# Side-chain replacements in a nanobody directed at ribosomal protein uL18

A protein surface that mixes charged and nonpolar groups poses a chemical problem: a binder must exclude water from the nonpolar parts while finding partners for any polar groups it buries. The site studied here, on the bacterial large ribosomal subunit protein uL18, was such a surface. All structures and binding outcomes were computed rather than measured.

Target sequence: MINSIERNKLRIKRHLRTRKKISGTSEIPRLYIFRSLKTIYANIVDDDKGATIASASISKKDSSSKLAELLLEKTIKLGISKVVFDKSGYKYHGRIKQFADSLRDKGLKF

Starting nanobody: EVQLVESGGGLVQPGGSLRLSCAASGFLVKYGLLSWVRQAPGKGLEWIGRINSRGTIYYNPSLKSLVTISRDNSKNTLYLQMNSLRAEDTATYYCATLGFDEERGLLEVYWGQGTTVTVSS

Predicted starting complex, target first:
Amino acid sequence: MINSIERNKLRIKRHLRTRKKISGTSEIPRLYIFRSLKTIYANIVDDDKGATIASASISKKDSSSKLAELLLEKTIKLGISKVVFDKSGYKYHGRIKQFADSLRDKGLKF
Amino acid sequence: EVQLVESGGGLVQPGGSLRLSCAASGFLVKYGLLSWVRQAPGKGLEWIGRINSRGTIYYNPSLKSLVTISRDNSKNTLYLQMNSLRAEDTATYYCATLGFDEERGLLEVYWGQGTTVTVSS
Repeated sequence: MINSIERNKLRIKRHLRTRKKISGTSEIPRLYIFRSLKTIYANIVDDDKGATIASASISKKDSSSKLAELLLEKTIKLGISKVVFDKSGYKYHGRIKQFADSLRDKGLKF
Repeated sequence: EVQLVESGGGLVQPGGSLRLSCAASGFLVKYGLLSWVRQAPGKGLEWIGRINSRGTIYYNPSLKSLVTISRDNSKNTLYLQMNSLRAEDTATYYCATLGFDEERGLLEVYWGQGTTVTVSS
């Protein structure tokens, strides 16, 4: 029983550390990608206010670059210049990787 | 570094036309996702339209009849042609593009400094 308590504490610590590292703010909101059965959502969240401030979605049949186009439009309309991409806790593969690659492959470097 | 520099603004009479330019450096507009945006004095940002890497252009429906977006990949420049200008088209016009720093997990919008268009008789 002591080992199960210790494992739970370690899991909670790991979870808390992950949330804190990638938490968004009103100045630099958090981008979270969620996949449903037929739809891919991109949500921009102000973690200071606990509110979703923008959302965009595409069908899984759509190009992943379309999601990037919709996100640019919404960030411009809201006056947002930076968002932190929340990929912690999720496998970086498939459509999420294609989305991230489409943003990077638009010729921009940091 | 990524830079966007708008030009071509100025004073124009109602009914007139202007072509604005957005010269890009630090990336190729051919591969870019770029937008035109404007801000009238004392107003919020208004999206005008965007062009993607395939050359597909999407316009704000309320402005579609007034503007044409194009690009010249050999000059690495995005254009906004505006016709039949009215006093309410007086604004600072910006171009913007989207970048992603995968290692830092940052998605960032790069803005130019803007070019001012004044429509007045």

Numbering runs sequentially along each chain and follows no antibody scheme. Each step made replacements in the best design so far, called the incumbent, and was judged against it.

## L98F

The first replacement put phenylalanine in place of Leu98 in CDR3. The starting nanobody had no reliable pose, so the leucine's contacts were unknown. For L98F, predicted binding to the target was far higher, and the variant became the incumbent. Phe98 lay against target Leu72, Lys106 and Gly107, and its backbone hydrogen-bonded to that of target Leu108. The broad, rigid ring probably anchored the loop.

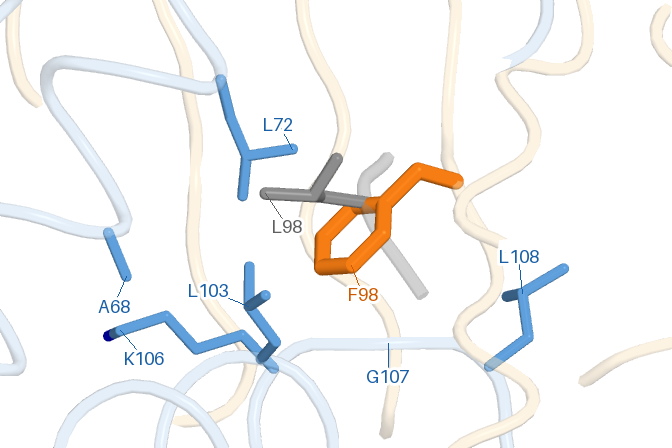
L98F is shown near target Leu72, Lys106 and Leu108, with the old side chain gray, the new one orange and target residues blue. These views use one predicted model apiece and draw its polar contacts as dashes; a bond that most other predictions lack is treated as absent in the text.

## L33I, F100E and L106D

Leu33 in CDR1 grazed target Leu72 and Lys106. In CDR3, Phe100 rested on target Phe85, Leu103 and Arg104, while Leu106 brushed target Ile28, Lys82 and Val83. The triple variant was expected to bind far more weakly than the incumbent. No dependable pose emerged. Exchanging a well-packed ring for a carboxylate was a plausible cause, although no replacement was isolated here.

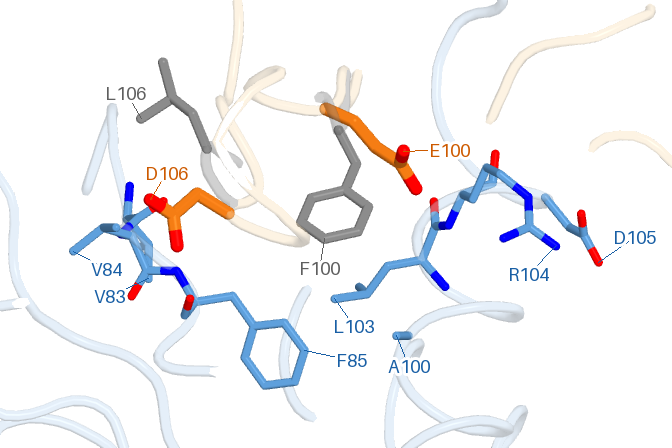
F100E and L106D are overlaid on the earlier pose, near target Val83, Phe85 and Leu103.

## R50H, F98L and V109Y

This step reverted Phe98, which lay against target Leu72, and changed two other residues. Arg50 in CDR2 formed salt bridges with target Glu69 and Glu73, and Val109 in CDR3 shared a backbone hydrogen bond with target Ser81. With these replacements, modelled binding went down sharply. The nanobody could no longer be placed reliably. Losing the ring may have sufficed, but histidine, shorter and mostly neutral, was probably also a poor substitute for arginine.

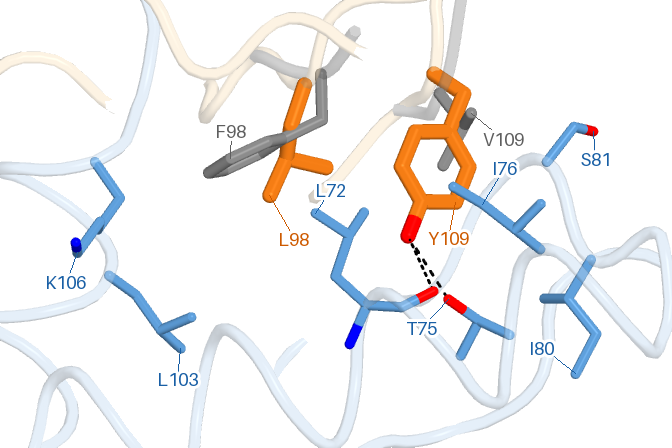
V109Y and F98L are shown with target Leu72, Ile76 and Ser81.

## F98M

Methionine replaced the ring that touched target Leu72, Lys106 and Gly107. With F98M made, the nanobody was predicted to bind far worse. Met98 kept only the contact with target Leu72, and packing shifted elsewhere. Hydrophobicity alone seemed insufficient, since neither leucine nor methionine matched the flat aromatic side chain.

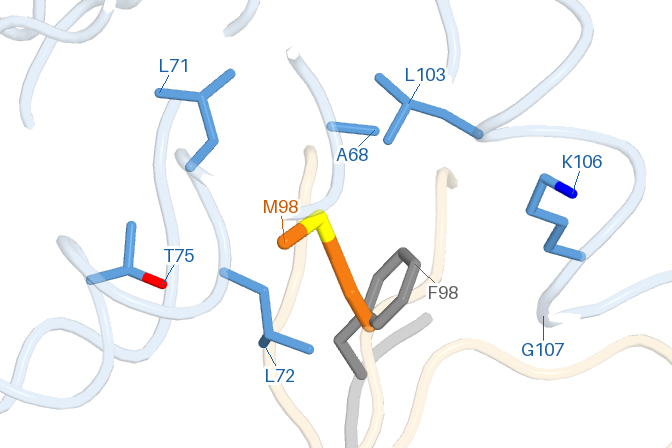
F98M is shown with target Leu72, Lys106 and Gly107.

## G99M

Gly99 in CDR3 lightly touched target Gly107 and Leu108. On its replacement by methionine, computed binding deteriorated greatly. Met99 packed against target Leu108, but the binder's Val2 and Thr97 lost contact with that residue. The added bulk apparently displaced existing packing.

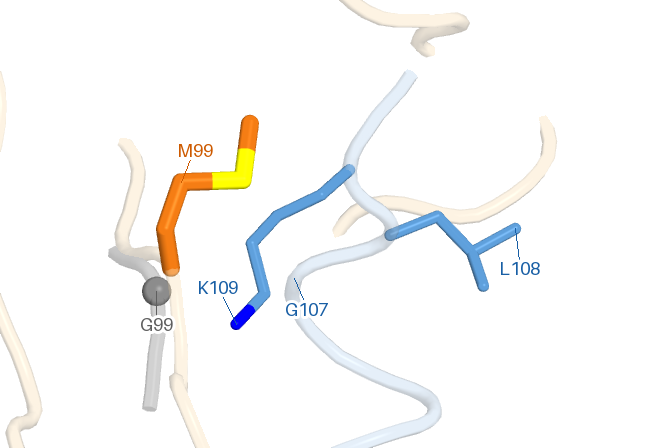
G99M is shown near target Gly107 and Leu108, with the old binder overlaid on the new pose.

## L106P

Proline replaced the binder's Leu106, which made only glancing contact with target Ile28, Lys82 and Val83. For L106P, predicted binding was far lower, and no credible pose remained. Because the leucine touched so little, proline's restriction of the CDR3 backbone was a likelier cause than lost packing.

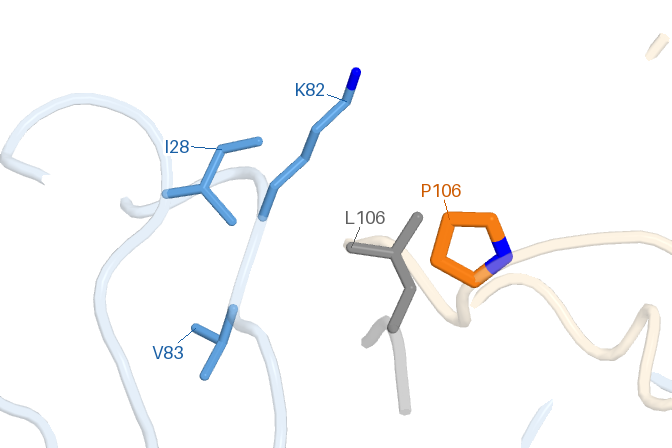
L106P is overlaid on the earlier pose, beside target Ile28, Lys82 and Val83.

## L28R, R54E and L106I

The loosely engaged Leu106 was next replaced together with Leu28 in CDR1 and Arg54 in CDR2, neither of which touched the target consistently. This variant was expected to bind more strongly than the incumbent, and all three replacements were carried forward. Ile106 packed against target Lys82 and Val84, while Arg28 and Glu54 still lacked lasting contacts. Elsewhere, the binder's Leu33 and Asn52 engaged target Glu69. A β-branched residue may have suited the neighbouring target strand, but its effect could not be separated from the charge changes.

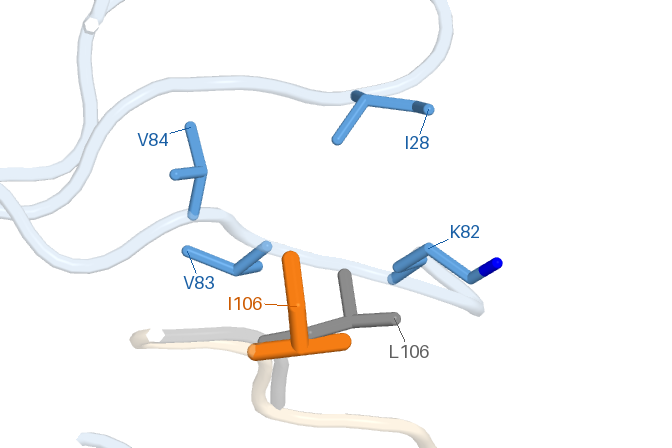
L106I is shown with target Lys82, Val83 and Val84.

## L33I

The binder's Leu33, now resting on target Glu69, was replaced alone by its isomer. With L33I, modelled binding fell steeply. Ile33 reached target Ala68, Glu69 and Leu72, but the binder's Phe98 lost its packing against target Lys106 and Gly107 and its backbone bond to target Leu108. Moving the branch point seemed to gain local contact at the expense of the aromatic anchor.

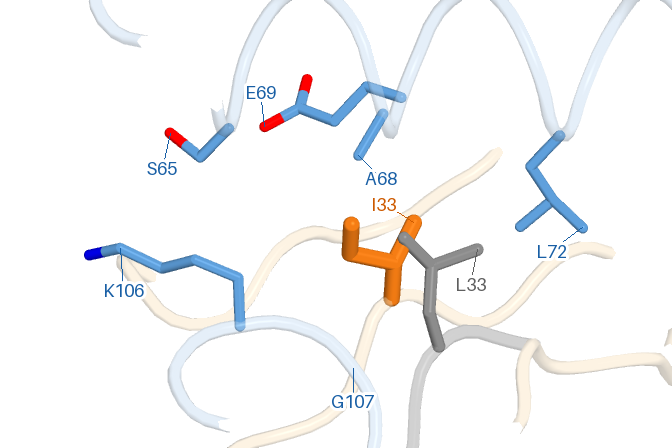
L33I is shown with target Ala68, Glu69 and Leu72.

## A96Y

Ala96, at the base of CDR3, had no persistent target contact. With tyrosine there, the nanobody was predicted to bind far worse. No reliable pose was available to explain this, though the large ring may have crowded the base of the loop.

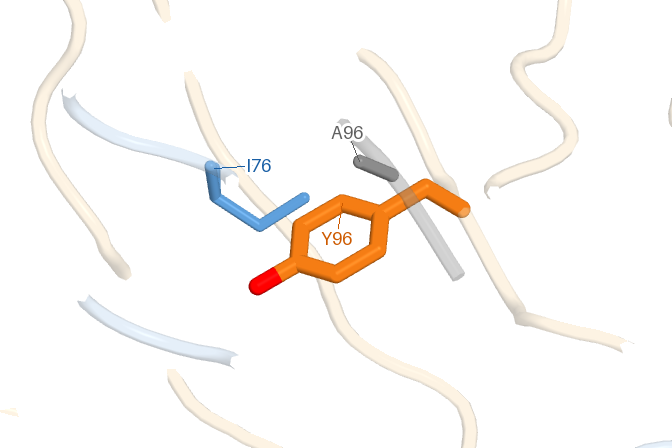
A96Y is shown with target Ile76.

## E108L

Leucine replaced Glu108 in CDR3, which lay against target Lys82. Computed binding held roughly steady, and the incumbent was retained. The leucine kept that contact, while the binder's Val109 gained target Ile80 and its Trp47 lost target Lys77. Packing along the lysine apparently did not require a negative charge.

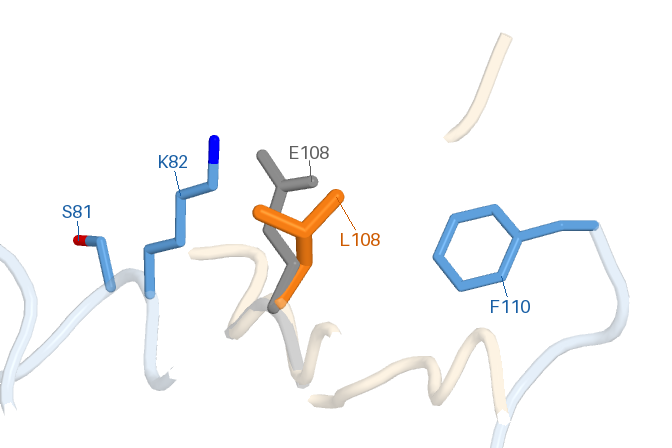
E108L is shown with target Ser81, Lys82 and Phe110.

## L33Q, T97F and G105Y

The binder's Leu33 touched target Glu69. In CDR3, Thr97 touched target Leu108, and Gly105 paired its backbone with that of target Phe85. For the three replacements together, predicted binding was far lower. The complex lost its defined pose, perhaps because two new rings overcrowded CDR3, although the polar glutamine could also have contributed.

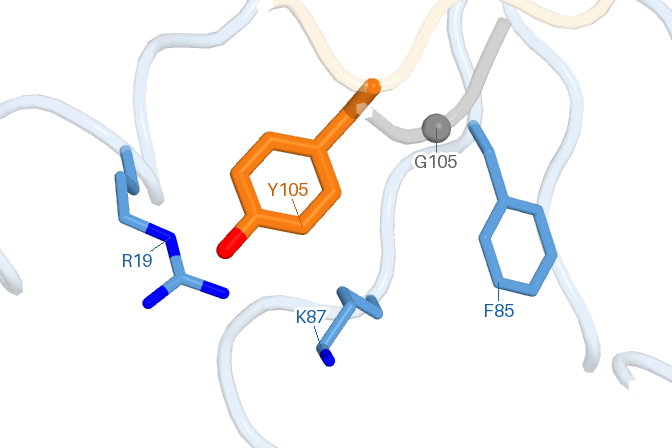
G105Y is shown with target Arg19, Phe85 and Lys87.

## G32A

Gly32 in CDR1 just reached target Lys106. The G32A variant was expected to bind more strongly than the incumbent and took its place. Ala32 only grazed target Leu108, so contacts did not explain the gain. Alanine may have reduced the loop's flexibility.

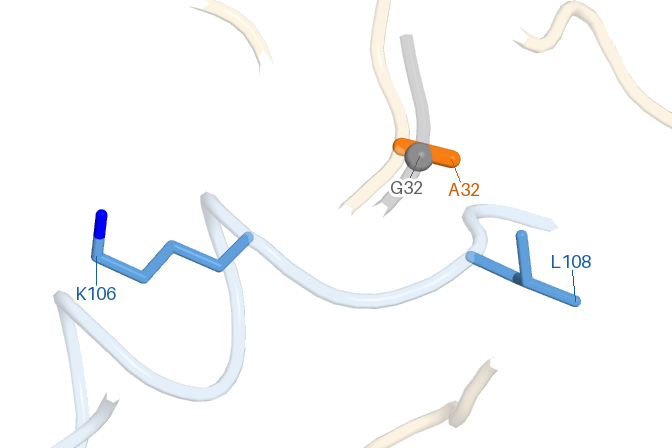
G32A is shown with target Lys106 and Leu108.

## N52H, E108Y and V109T

Asn52 in CDR2 hydrogen-bonded to target Glu69. In CDR3, Glu108 lay against target Lys82, and Val109 against target Ile76 and Ser81. With these replacements, modelled binding went down. His52 touched target Glu69 without the hydrogen bond, and the binder's Leu33 and Arg50 stopped packing there. Tyr108 retained target Lys82, while Thr109 lost target Ile76 and bonded to the backbone of target Ile80. Disruption around the target glutamate was a plausible cause, but N52H was not tested alone.

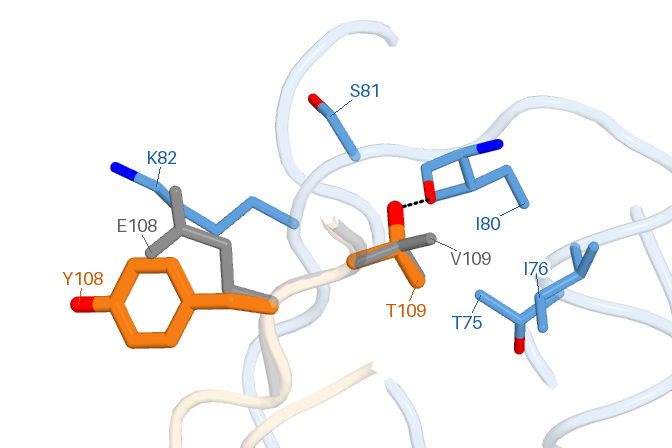
V109T and E108Y are shown with target Ile76, Ile80 and Lys82.

## V109L

Besides touching target Ile76, the binder's Val109 packed against target Ser81 and bonded to its backbone. With leucine substituted, the nanobody was predicted to bind far worse. Leu109 preserved these contacts, leaving no local explanation. However, the binder's Phe100 lost target Ala100 and its Trp111 lost target Gly79, suggesting that the longer side chain shifted the wider interface.

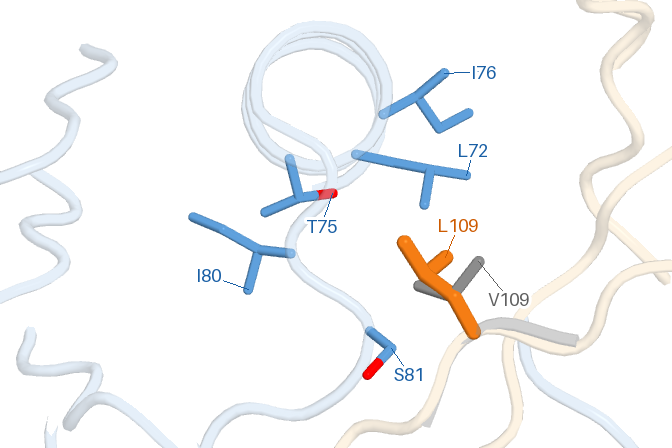
V109L is shown with target Ile76, Ile80 and Ser81.

## V109T

The same valine, beside target Ile76 and Ser81, was replaced by threonine alone. Computed binding held about level, and the incumbent stayed. Thr109 retained the packing on target Ile76 and the backbone pairing, and added hydrogen bonds to the backbone of target Ile80 and Ser81. The binder's Trp111 lost its bond to that serine. A compact, β-branched shape seemed to matter more than polarity, which also implicated N52H, E108Y or the combination in the earlier loss.

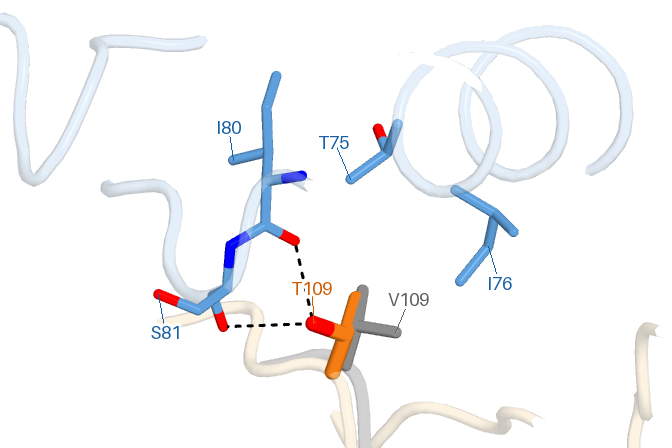
V109T is shown with target Thr75, Ile76, Ile80 and Ser81.

## F98S

Serine replaced the binder's Phe98, which by now contacted target Leu72, Leu103, Lys106 and Gly107. For F98S, predicted binding was far lower. The backbone bond to target Leu108 survived, but the ring's packing vanished, and the binder's Leu107 no longer packed against target Val83 and Leu103. The ring probably supported neighbouring contacts as well as its own.

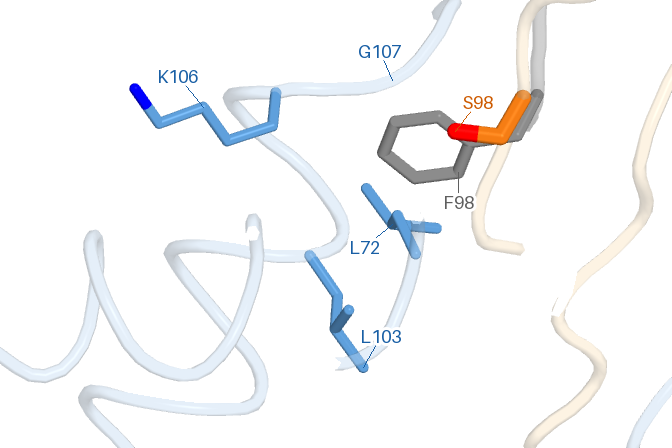
F98S is shown with target Leu72, Leu103, Lys106 and Gly107.

## The design carrying L28R, G32A, R54E, L98F and L106I

The best design overall combined these five replacements. It had a confidently modelled interface and was predicted to bind far better than the starting nanobody.

Final sequence: EVQLVESGGGLVQPGGSLRLSCAASGFRVKYALLSWVRQAPGKGLEWIGRINSEGTIYYNPSLKSLVTISRDNSKNTLYLQMNSLRAEDTATYYCATFGFDEERGILEVYWGQGTTVTVSS

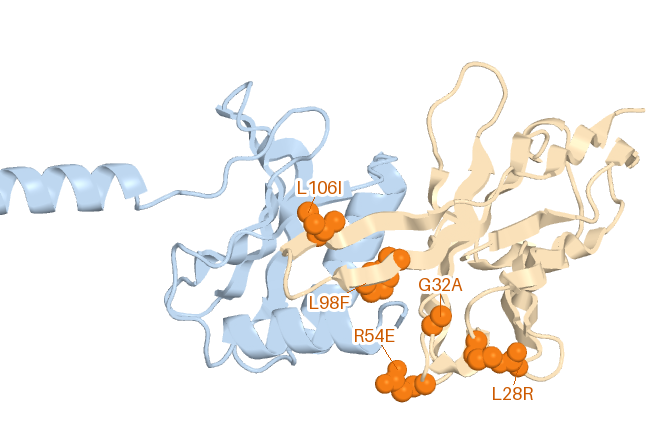
The whole final complex is shown with the target pale blue, the binder pale orange and side chains that differ from the start as orange spheres.

The predictions favored an interface led by CDR3. Its best-supported feature was phenylalanine at binder position 98, against target Leu72, Leu103, Lys106 and Gly107, where leucine, methionine and serine all fared much worse. The binder's Phe100 covered target Phe85 and Leu103, although it was never changed alone. The backbones of its Gly105, Leu107 and Val109 paired with target Phe85, Val83 and Ser81. Along this stretch of the binder, position 109 suited valine or threonine, position 108 accepted glutamate or leucine, and isoleucine at 106 belonged to a favorable combination.

Outside CDR3, the predictions favored alanine at binder position 32 and leucine at 33. The acidic target residues were met by polar partners, with Arg50 bridging to target Glu69 and Glu73 and Asn52 hydrogen-bonding to the former, though neither binder residue was tested singly. The predictions argued against added bulk at binder positions 96, 99 and 109, proline at 106, and new local contacts gained by unseating Phe98.